Refining a nanobody against a Sphaerisporangium monooxygenase family protein

The target is a protein of the antibiotic biosynthesis monooxygenase family from Sphaerisporangium, possibly a single domain of it. The site is a largely helical surface that mixes polar and hydrophobic side chains, bordered by a short stretch of strand.

Target sequence: MLAYINTFVIKGDDRVFEELMAAHEEYLRTQPGFGGFELNRSDTRPGEYVNIVQWSDEDSHARLRSTKTFQVQVTNMLGIADVSCSEVVVAGADADVQSSAQSV

The binder is a nanobody of 118 residues, with the starting sequence: QVKLEESGGGLVQAGGSLRLSCAASGSTSRLGLLGWFRQAPGKEREFVADIYLNGGIIYYADSVKGRFTIYRDNYKNTVYLQMNSLKPEDTAVYYCNALVIGTTDEYWGQGTQVTVSS

Here is the predicted structure of the unmutated complex.
């Protein structure tokens, strides 16, 4: 199980971002290998969110990244938010931290 | 409106290299993604690689990872696909694709043929 961890810094409207992320979550839940979705809003840094999405393996995420729906949703999210940190980790007690350009 | 023009296709032997170019023109200020798809005869169009222009995130299809490299030249609104270690299975028409931020509109080039002989 892999965890894809992204920190978003909003440069637009928080409500629009939350709506885009809700639509993204709905799409991700339909995809093979989906394992879980969390979106956490910072209570001390306005406009910061941490998104954690779990996938069964790298191949499941690779198939997702090739879909037009993913590409449109991520293009629009990146129009109103910057990614300040991206990591891919092995989920569980022995997880290692990995950095990847392929983290959304 | 965005117009995409591909170039760099051709005939090459297996193991060889090609570099494709895609030049974007027109209303390019809100481009959010540039990328490559390919279509072999009788097959569906398949994803190859893309670059998200805000932040520079890059993804590759598994079948090309480690052999193909996508990169951009912002001054020329051009994206490149360097294709190394080419295989006959890479034979296809390669299409440039663009997405604009804030819409569902997508733009496609006319395609450039890549043929890899065994």

Numbering runs sequentially along each chain and follows no antibody scheme. Every structure and binding effect here is a plausible estimate from a computer model, and none has been measured. Each trial makes one replacement in the current lead, the best design so far, and is judged against it.

Trial 1 makes p.Tyr59Pro in CDR2, where the tyrosine packs against the target's Arg65, Phe70 and Gln102 and hydrogen bonds to the backbone of its Val104. The variant is predicted to bind far worse, so the starting design remains the current lead. Proline only grazes Arg65. It lacks the tyrosine's reach, and its constrained backbone may also disturb the nanobody locally.

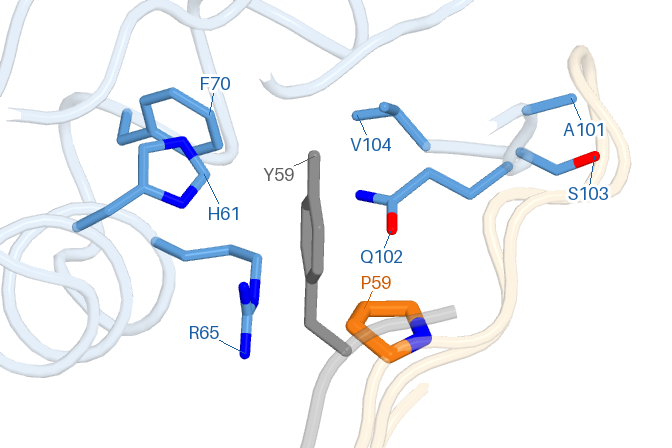
The p.Tyr59Pro replacement near target Arg65, Phe70, Gln102 and Val104, with the old side chain gray, the new one orange and target residues blue. The close-ups each come from a single predicted structure, whose polar contacts are dashed; only those that persist from model to model count as bonds in the text.

Trial 2 tests p.Ile101Tyr in CDR3, where isoleucine rests on the target's Gly79. The result is a predicted gain, and Tyr101 is carried forward. The ring keeps Gly79 and also covers Thr75, probably because a glycine leaves room on the helix for a broad, flat partner. Meanwhile, the binder's Asn54 trades packing on target Leu78 for hydrogen bonds to Asp82 and the Ala81 backbone, which may contribute.

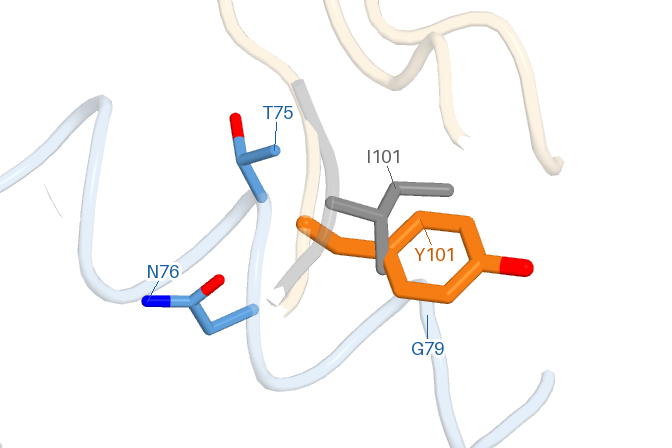
The p.Ile101Tyr replacement with target Thr75, Asn76 and Gly79.

In trial 3, p.Leu33Glu changes a CDR1 residue that packs against the target's Gln71. A large predicted loss follows, and the current lead stands. The model cannot place this variant reliably, so its contacts are unknown. One likely problem is the cost of burying a negative charge with no positive partner to offset it.

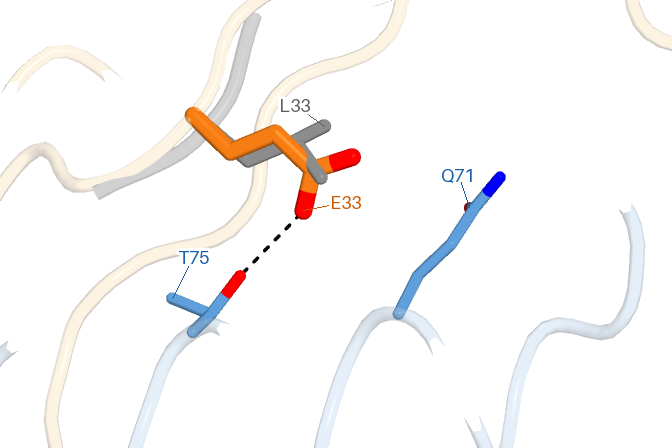
The p.Leu33Glu replacement with target Gln71 and Thr75.

Trial 4 makes p.Tyr52Val in CDR2. This tyrosine lies across the target's Gln71, Val74, Thr75 and Leu78, on successive turns of a helix. The variant is predicted to bind much worse and is dropped. No trustworthy binding arrangement emerges, but valine is presumably too short to span the patch that the ring covers.

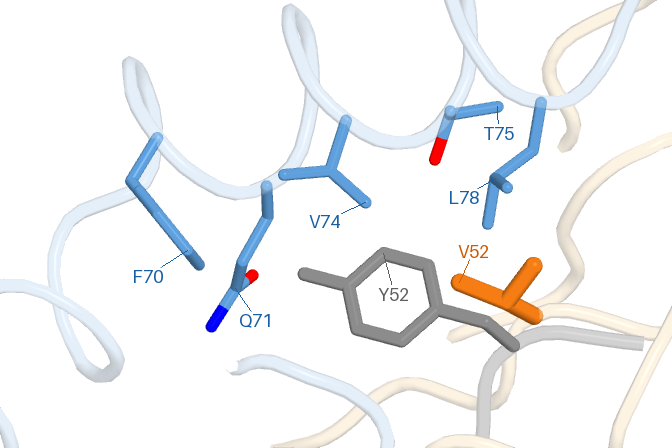
The p.Tyr52Val replacement with target Gln71, Val74, Thr75 and Leu78.

Trial 5 introduces p.Ile57Leu, also in CDR2, where isoleucine packs on Val104 at the end of the target chain. The predicted loss is large, and isoleucine stays. Leucine only brushes target Leu78, Val83 and Gln102, and the binder's Thr103 loses a backbone hydrogen bond to target Asn76. The two side chains are the same size, so branching probably matters, either for the contact or for the shape of CDR2.

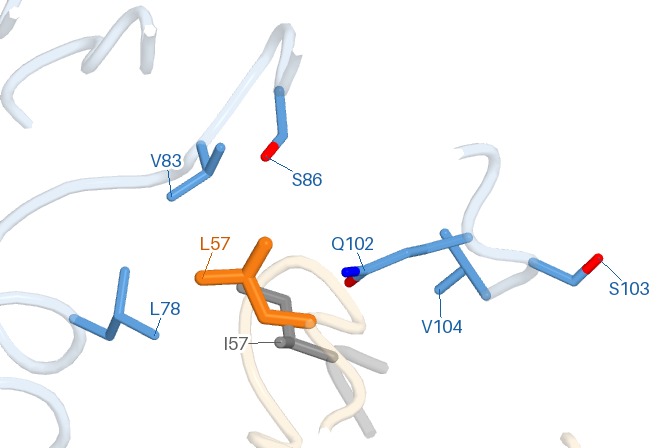
The p.Ile57Leu replacement with target Leu78, Val83, Gln102 and Val104.

Trial 6 tests p.Gly102Arg in CDR3, where the glycine backbone hydrogen bonds to the target's Asn76. Predicted binding falls sharply, so the replacement is discarded. Arginine keeps that bond but adds no contact, while the neighboring Thr103 loses its own backbone bond to Asn76. A long, charged side chain with no partner may unsettle the loop.

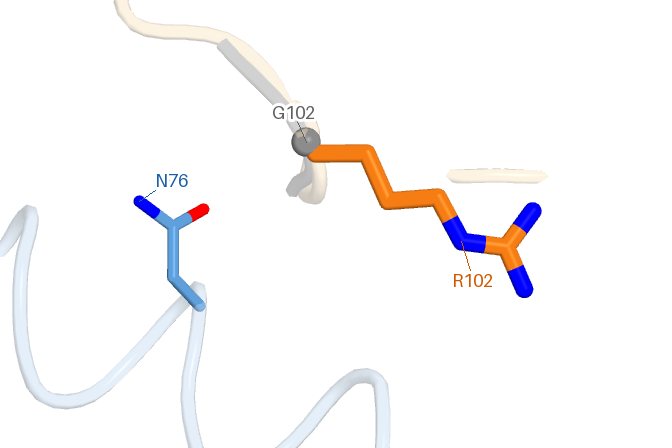
The p.Gly102Arg replacement with target Asn76.

In trial 7, p.Gly32Gln adds a side chain at a CDR1 position that only skims the target's Thr75. This variant is predicted to bind worse, and glycine is retained. Glutamine packs on Thr75 and Leu78 and hydrogen bonds to the Leu78 backbone, but the binder's Tyr52 loses its packing on Thr75. New contacts may be a poor trade when they crowd an existing one.

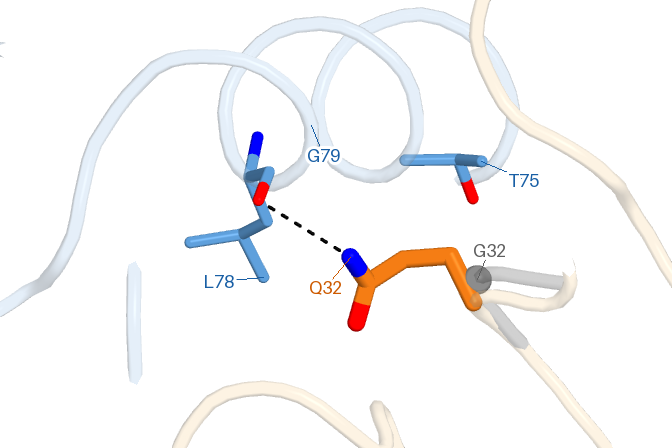
The p.Gly32Gln replacement with target Thr75, Leu78 and Gly79.

Trial 8 makes p.Tyr52Leu, again replacing the ring that covers target Gln71, Val74, Thr75 and Leu78. The outcome is a large predicted loss, and the current lead is unchanged. The modelled complex is too uncertain to read contacts from. Leucine is longer than valine and also hydrophobic, which suggests that hydrophobicity alone cannot stand in for tyrosine here.

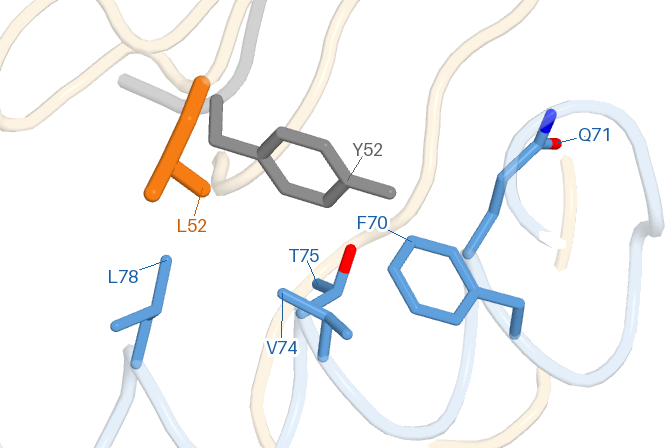
The p.Tyr52Leu variant laid onto the earlier design's pose, with target Gln71, Val74, Thr75 and Leu78.

Trial 9 introduces p.Asn97Tyr at the base of CDR3, where asparagine hydrogen bonds to the target's Lys68. Predicted binding is about the same, so Asn97 stays. Tyrosine packs on Lys68 and Gln71 and hydrogen bonds to Gln71, and the binder's Trp108 also comes to rest on Lys68. These additions may simply balance the lost bond to the lysine.

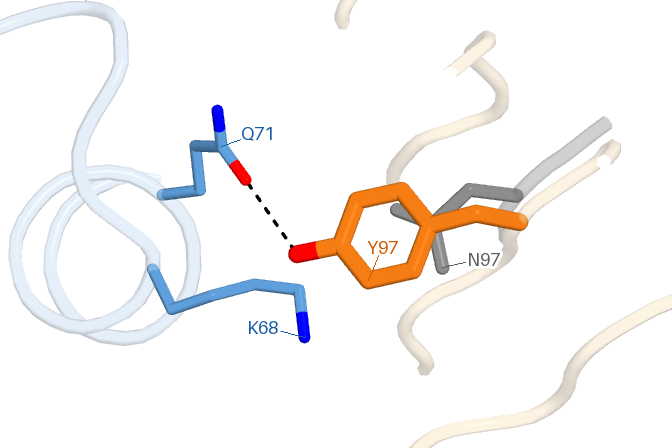
The p.Asn97Tyr replacement with target Lys68 and Gln71.

Trial 10 tests p.Gly32Val at the CDR1 glycine that lightly touches target Thr75. The variant is predicted to bind far worse and is set aside. It has no dependable placement on the target. Taken with the glutamine result, this suggests that the position has little spare room, or needs a backbone shape that glycine adopts most easily.

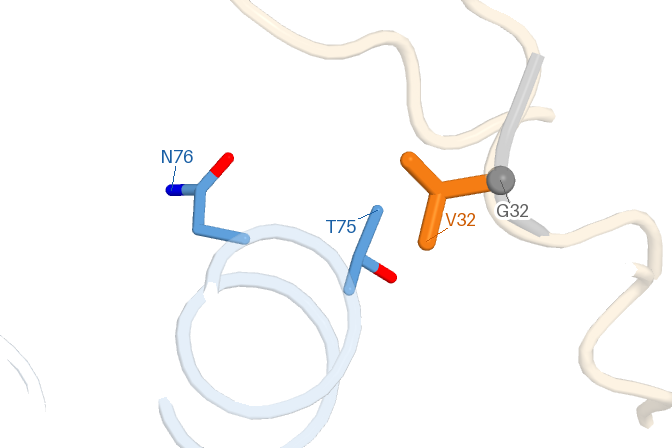
The p.Gly32Val variant laid onto the earlier design's pose, with target Thr75 and Asn76.

In trial 11, p.Leu99Ile alters a CDR3 residue that packs against the target's Gln71, Val72 and Thr75. A large predicted loss keeps leucine in place. Isoleucine touches the same residues, so its own contacts do not explain the result. Elsewhere, the binder's Asp50 gains a hydrogen bond to Gln71, while its Asn54 loses those to Ala81 and Asp82. Branching nearer the backbone may shift how the whole nanobody sits.

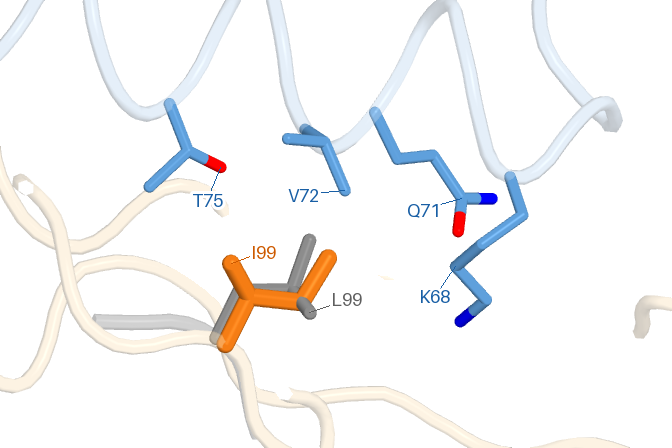
The p.Leu99Ile replacement with target Gln71, Val72 and Thr75.

Trial 12 makes p.Tyr52Asp, exchanging the ring on target Gln71, Val74, Thr75 and Leu78 for a short acid. Predicted binding is much worse, and the variant is rejected. The model settles on no reliable complex. Aspartate probably leaves the patch uncovered while putting a charge beside hydrophobic side chains.

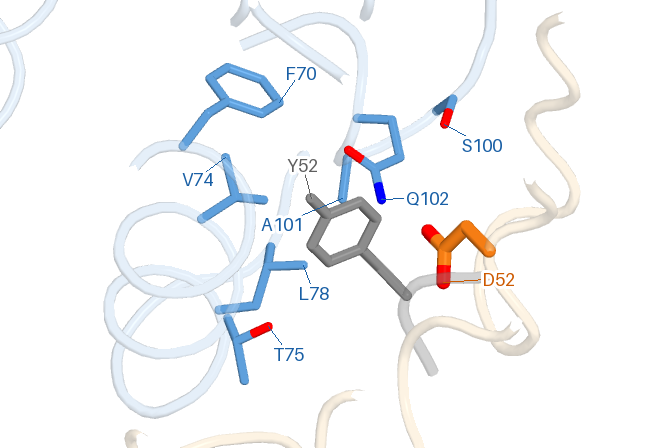
The p.Tyr52Asp replacement with target Phe70, Val74, Thr75 and Leu78.

Trial 13 tests p.Tyr52His, placing a different aromatic ring at the position that meets target Gln71, Val74, Thr75 and Leu78. The predicted loss is large, so Tyr52 remains. The way this variant would dock is uncertain. Histidine is smaller and more polar than tyrosine, and together the replacements here suggest a need for a large, mostly hydrophobic ring.

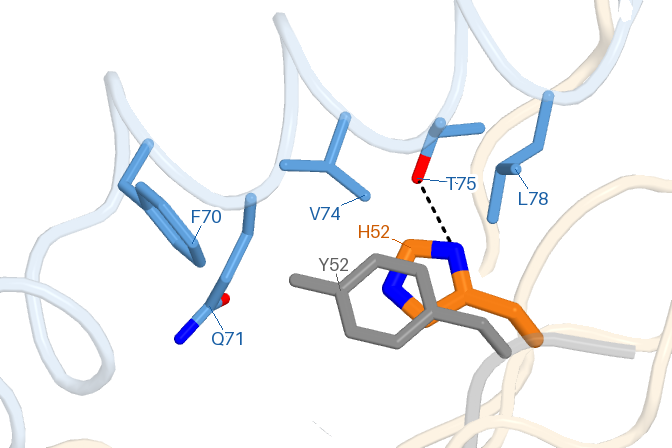
The p.Tyr52His replacement with target Gln71, Val74, Thr75 and Leu78.

Trial 14 introduces p.Leu33Tyr at the CDR1 leucine that packs on target Gln71. This variant is predicted to bind better and becomes the current lead, carrying Tyr33 and Tyr101. The new tyrosine packs on Gln71 and Thr75 and hydrogen bonds to Gln71. Unlike glutamate, it offers a broad surface and an uncharged polar tip, which probably suits these partly polar neighbors.

The rest of the interface adjusts as well. The binder's Leu99 gains packing on target Lys68, and its Thr104 on Val72. Its Asn54 loses the bond to Ala81, Tyr59 leaves Phe70, and Glu106 gives up its salt bridge with Lys68, so those contacts appear dispensable in this setting.

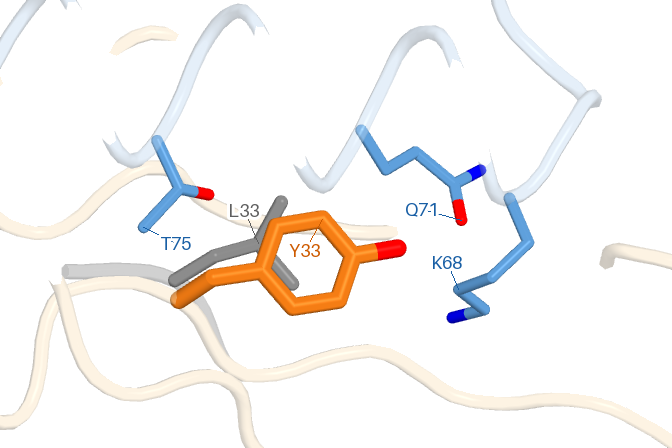
The p.Leu33Tyr replacement with target Lys68, Gln71 and Thr75.

In trial 15, p.Thr104Gln changes the CDR3 threonine that now packs on the target's Val72. The prediction shows essentially no change in binding, and threonine is kept. Glutamine only grazes Val72, and the binder's Leu99 slips off Lys68. Both contacts probably contribute little.

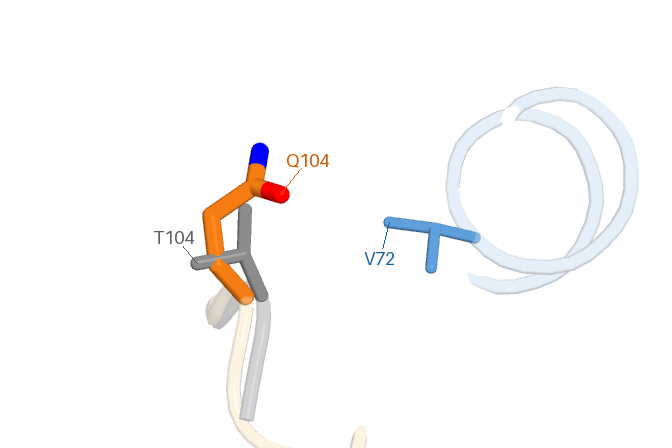
The p.Thr104Gln replacement with target Val72.

Trial 16 makes p.Gly102Leu at the CDR3 glycine whose backbone hydrogen bonds to target Asn76. A predicted gain makes this the current lead. Leucine preserves the bond and adds packing on Asn76 and Ile80, while the binder's Leu99 and Thr104 lose their contacts with Lys68 and Val72, respectively. The position evidently has room for a side chain, and a hydrophobic one seems to suit Ile80 better than arginine does, although arginine was tested in an earlier lead.

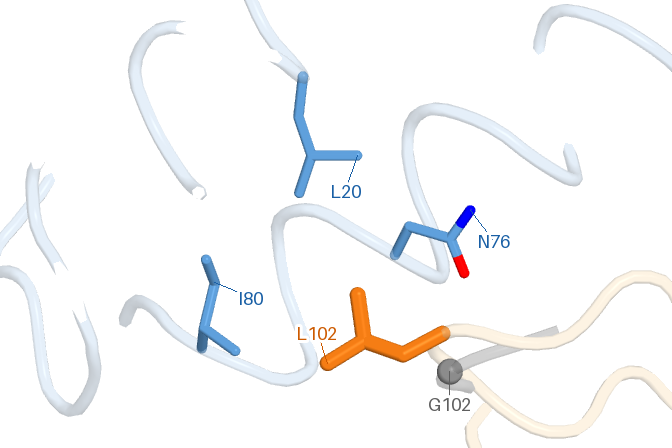
The p.Gly102Leu replacement with target Leu20, Asn76 and Ile80.

The best design overall combines p.Leu33Tyr, p.Ile101Tyr and p.Gly102Leu. It is predicted to bind far better than the starting nanobody, and its interface is modelled with confidence.

Final sequence: QVKLEESGGGLVQAGGSLRLSCAASGSTSRLGYLGWFRQAPGKEREFVADIYLNGGIIYYADSVKGRFTIYRDNYKNTVYLQMNSLKPEDTAVYYCNALVYLTTDEYWGQGTQVTVSS

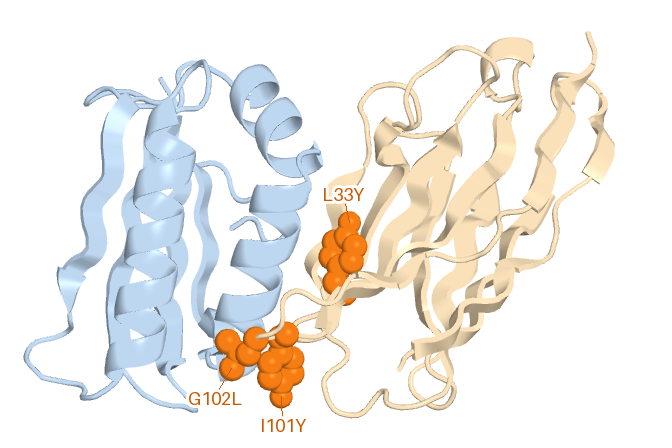
The whole final complex, with the target pale blue, the binder pale orange and the side chains that differ from the start as orange spheres.

The predictions favor a binder that covers the target's helical surface from Gln71 to Ile80 with large, uncharged side chains. On the nanobody, that means Tyr52 across Gln71, Val74, Thr75 and Leu78, Tyr33 against Gln71 and Thr75, and Tyr101 over Thr75 and Gly79. Leu99 fits against Gln71, Val72 and Thr75, while Leu102 reaches Ile80 and holds a backbone hydrogen bond to Asn76.

Around this core, the binder's Asn54 hydrogen bonds to target Leu78, Ala81 and Asp82, and its Tyr59 rests on Arg65. Binder positions 97 and 104 each tolerate the alternative tried, without a predicted gain. The predictions argue against smaller residues at binder position 52, added bulk at Gly32, glutamate at 33, arginine at 102 and proline at 59. They also favor keeping Ile57 and Leu99, where even exchanging leucine and isoleucine brings a large predicted loss.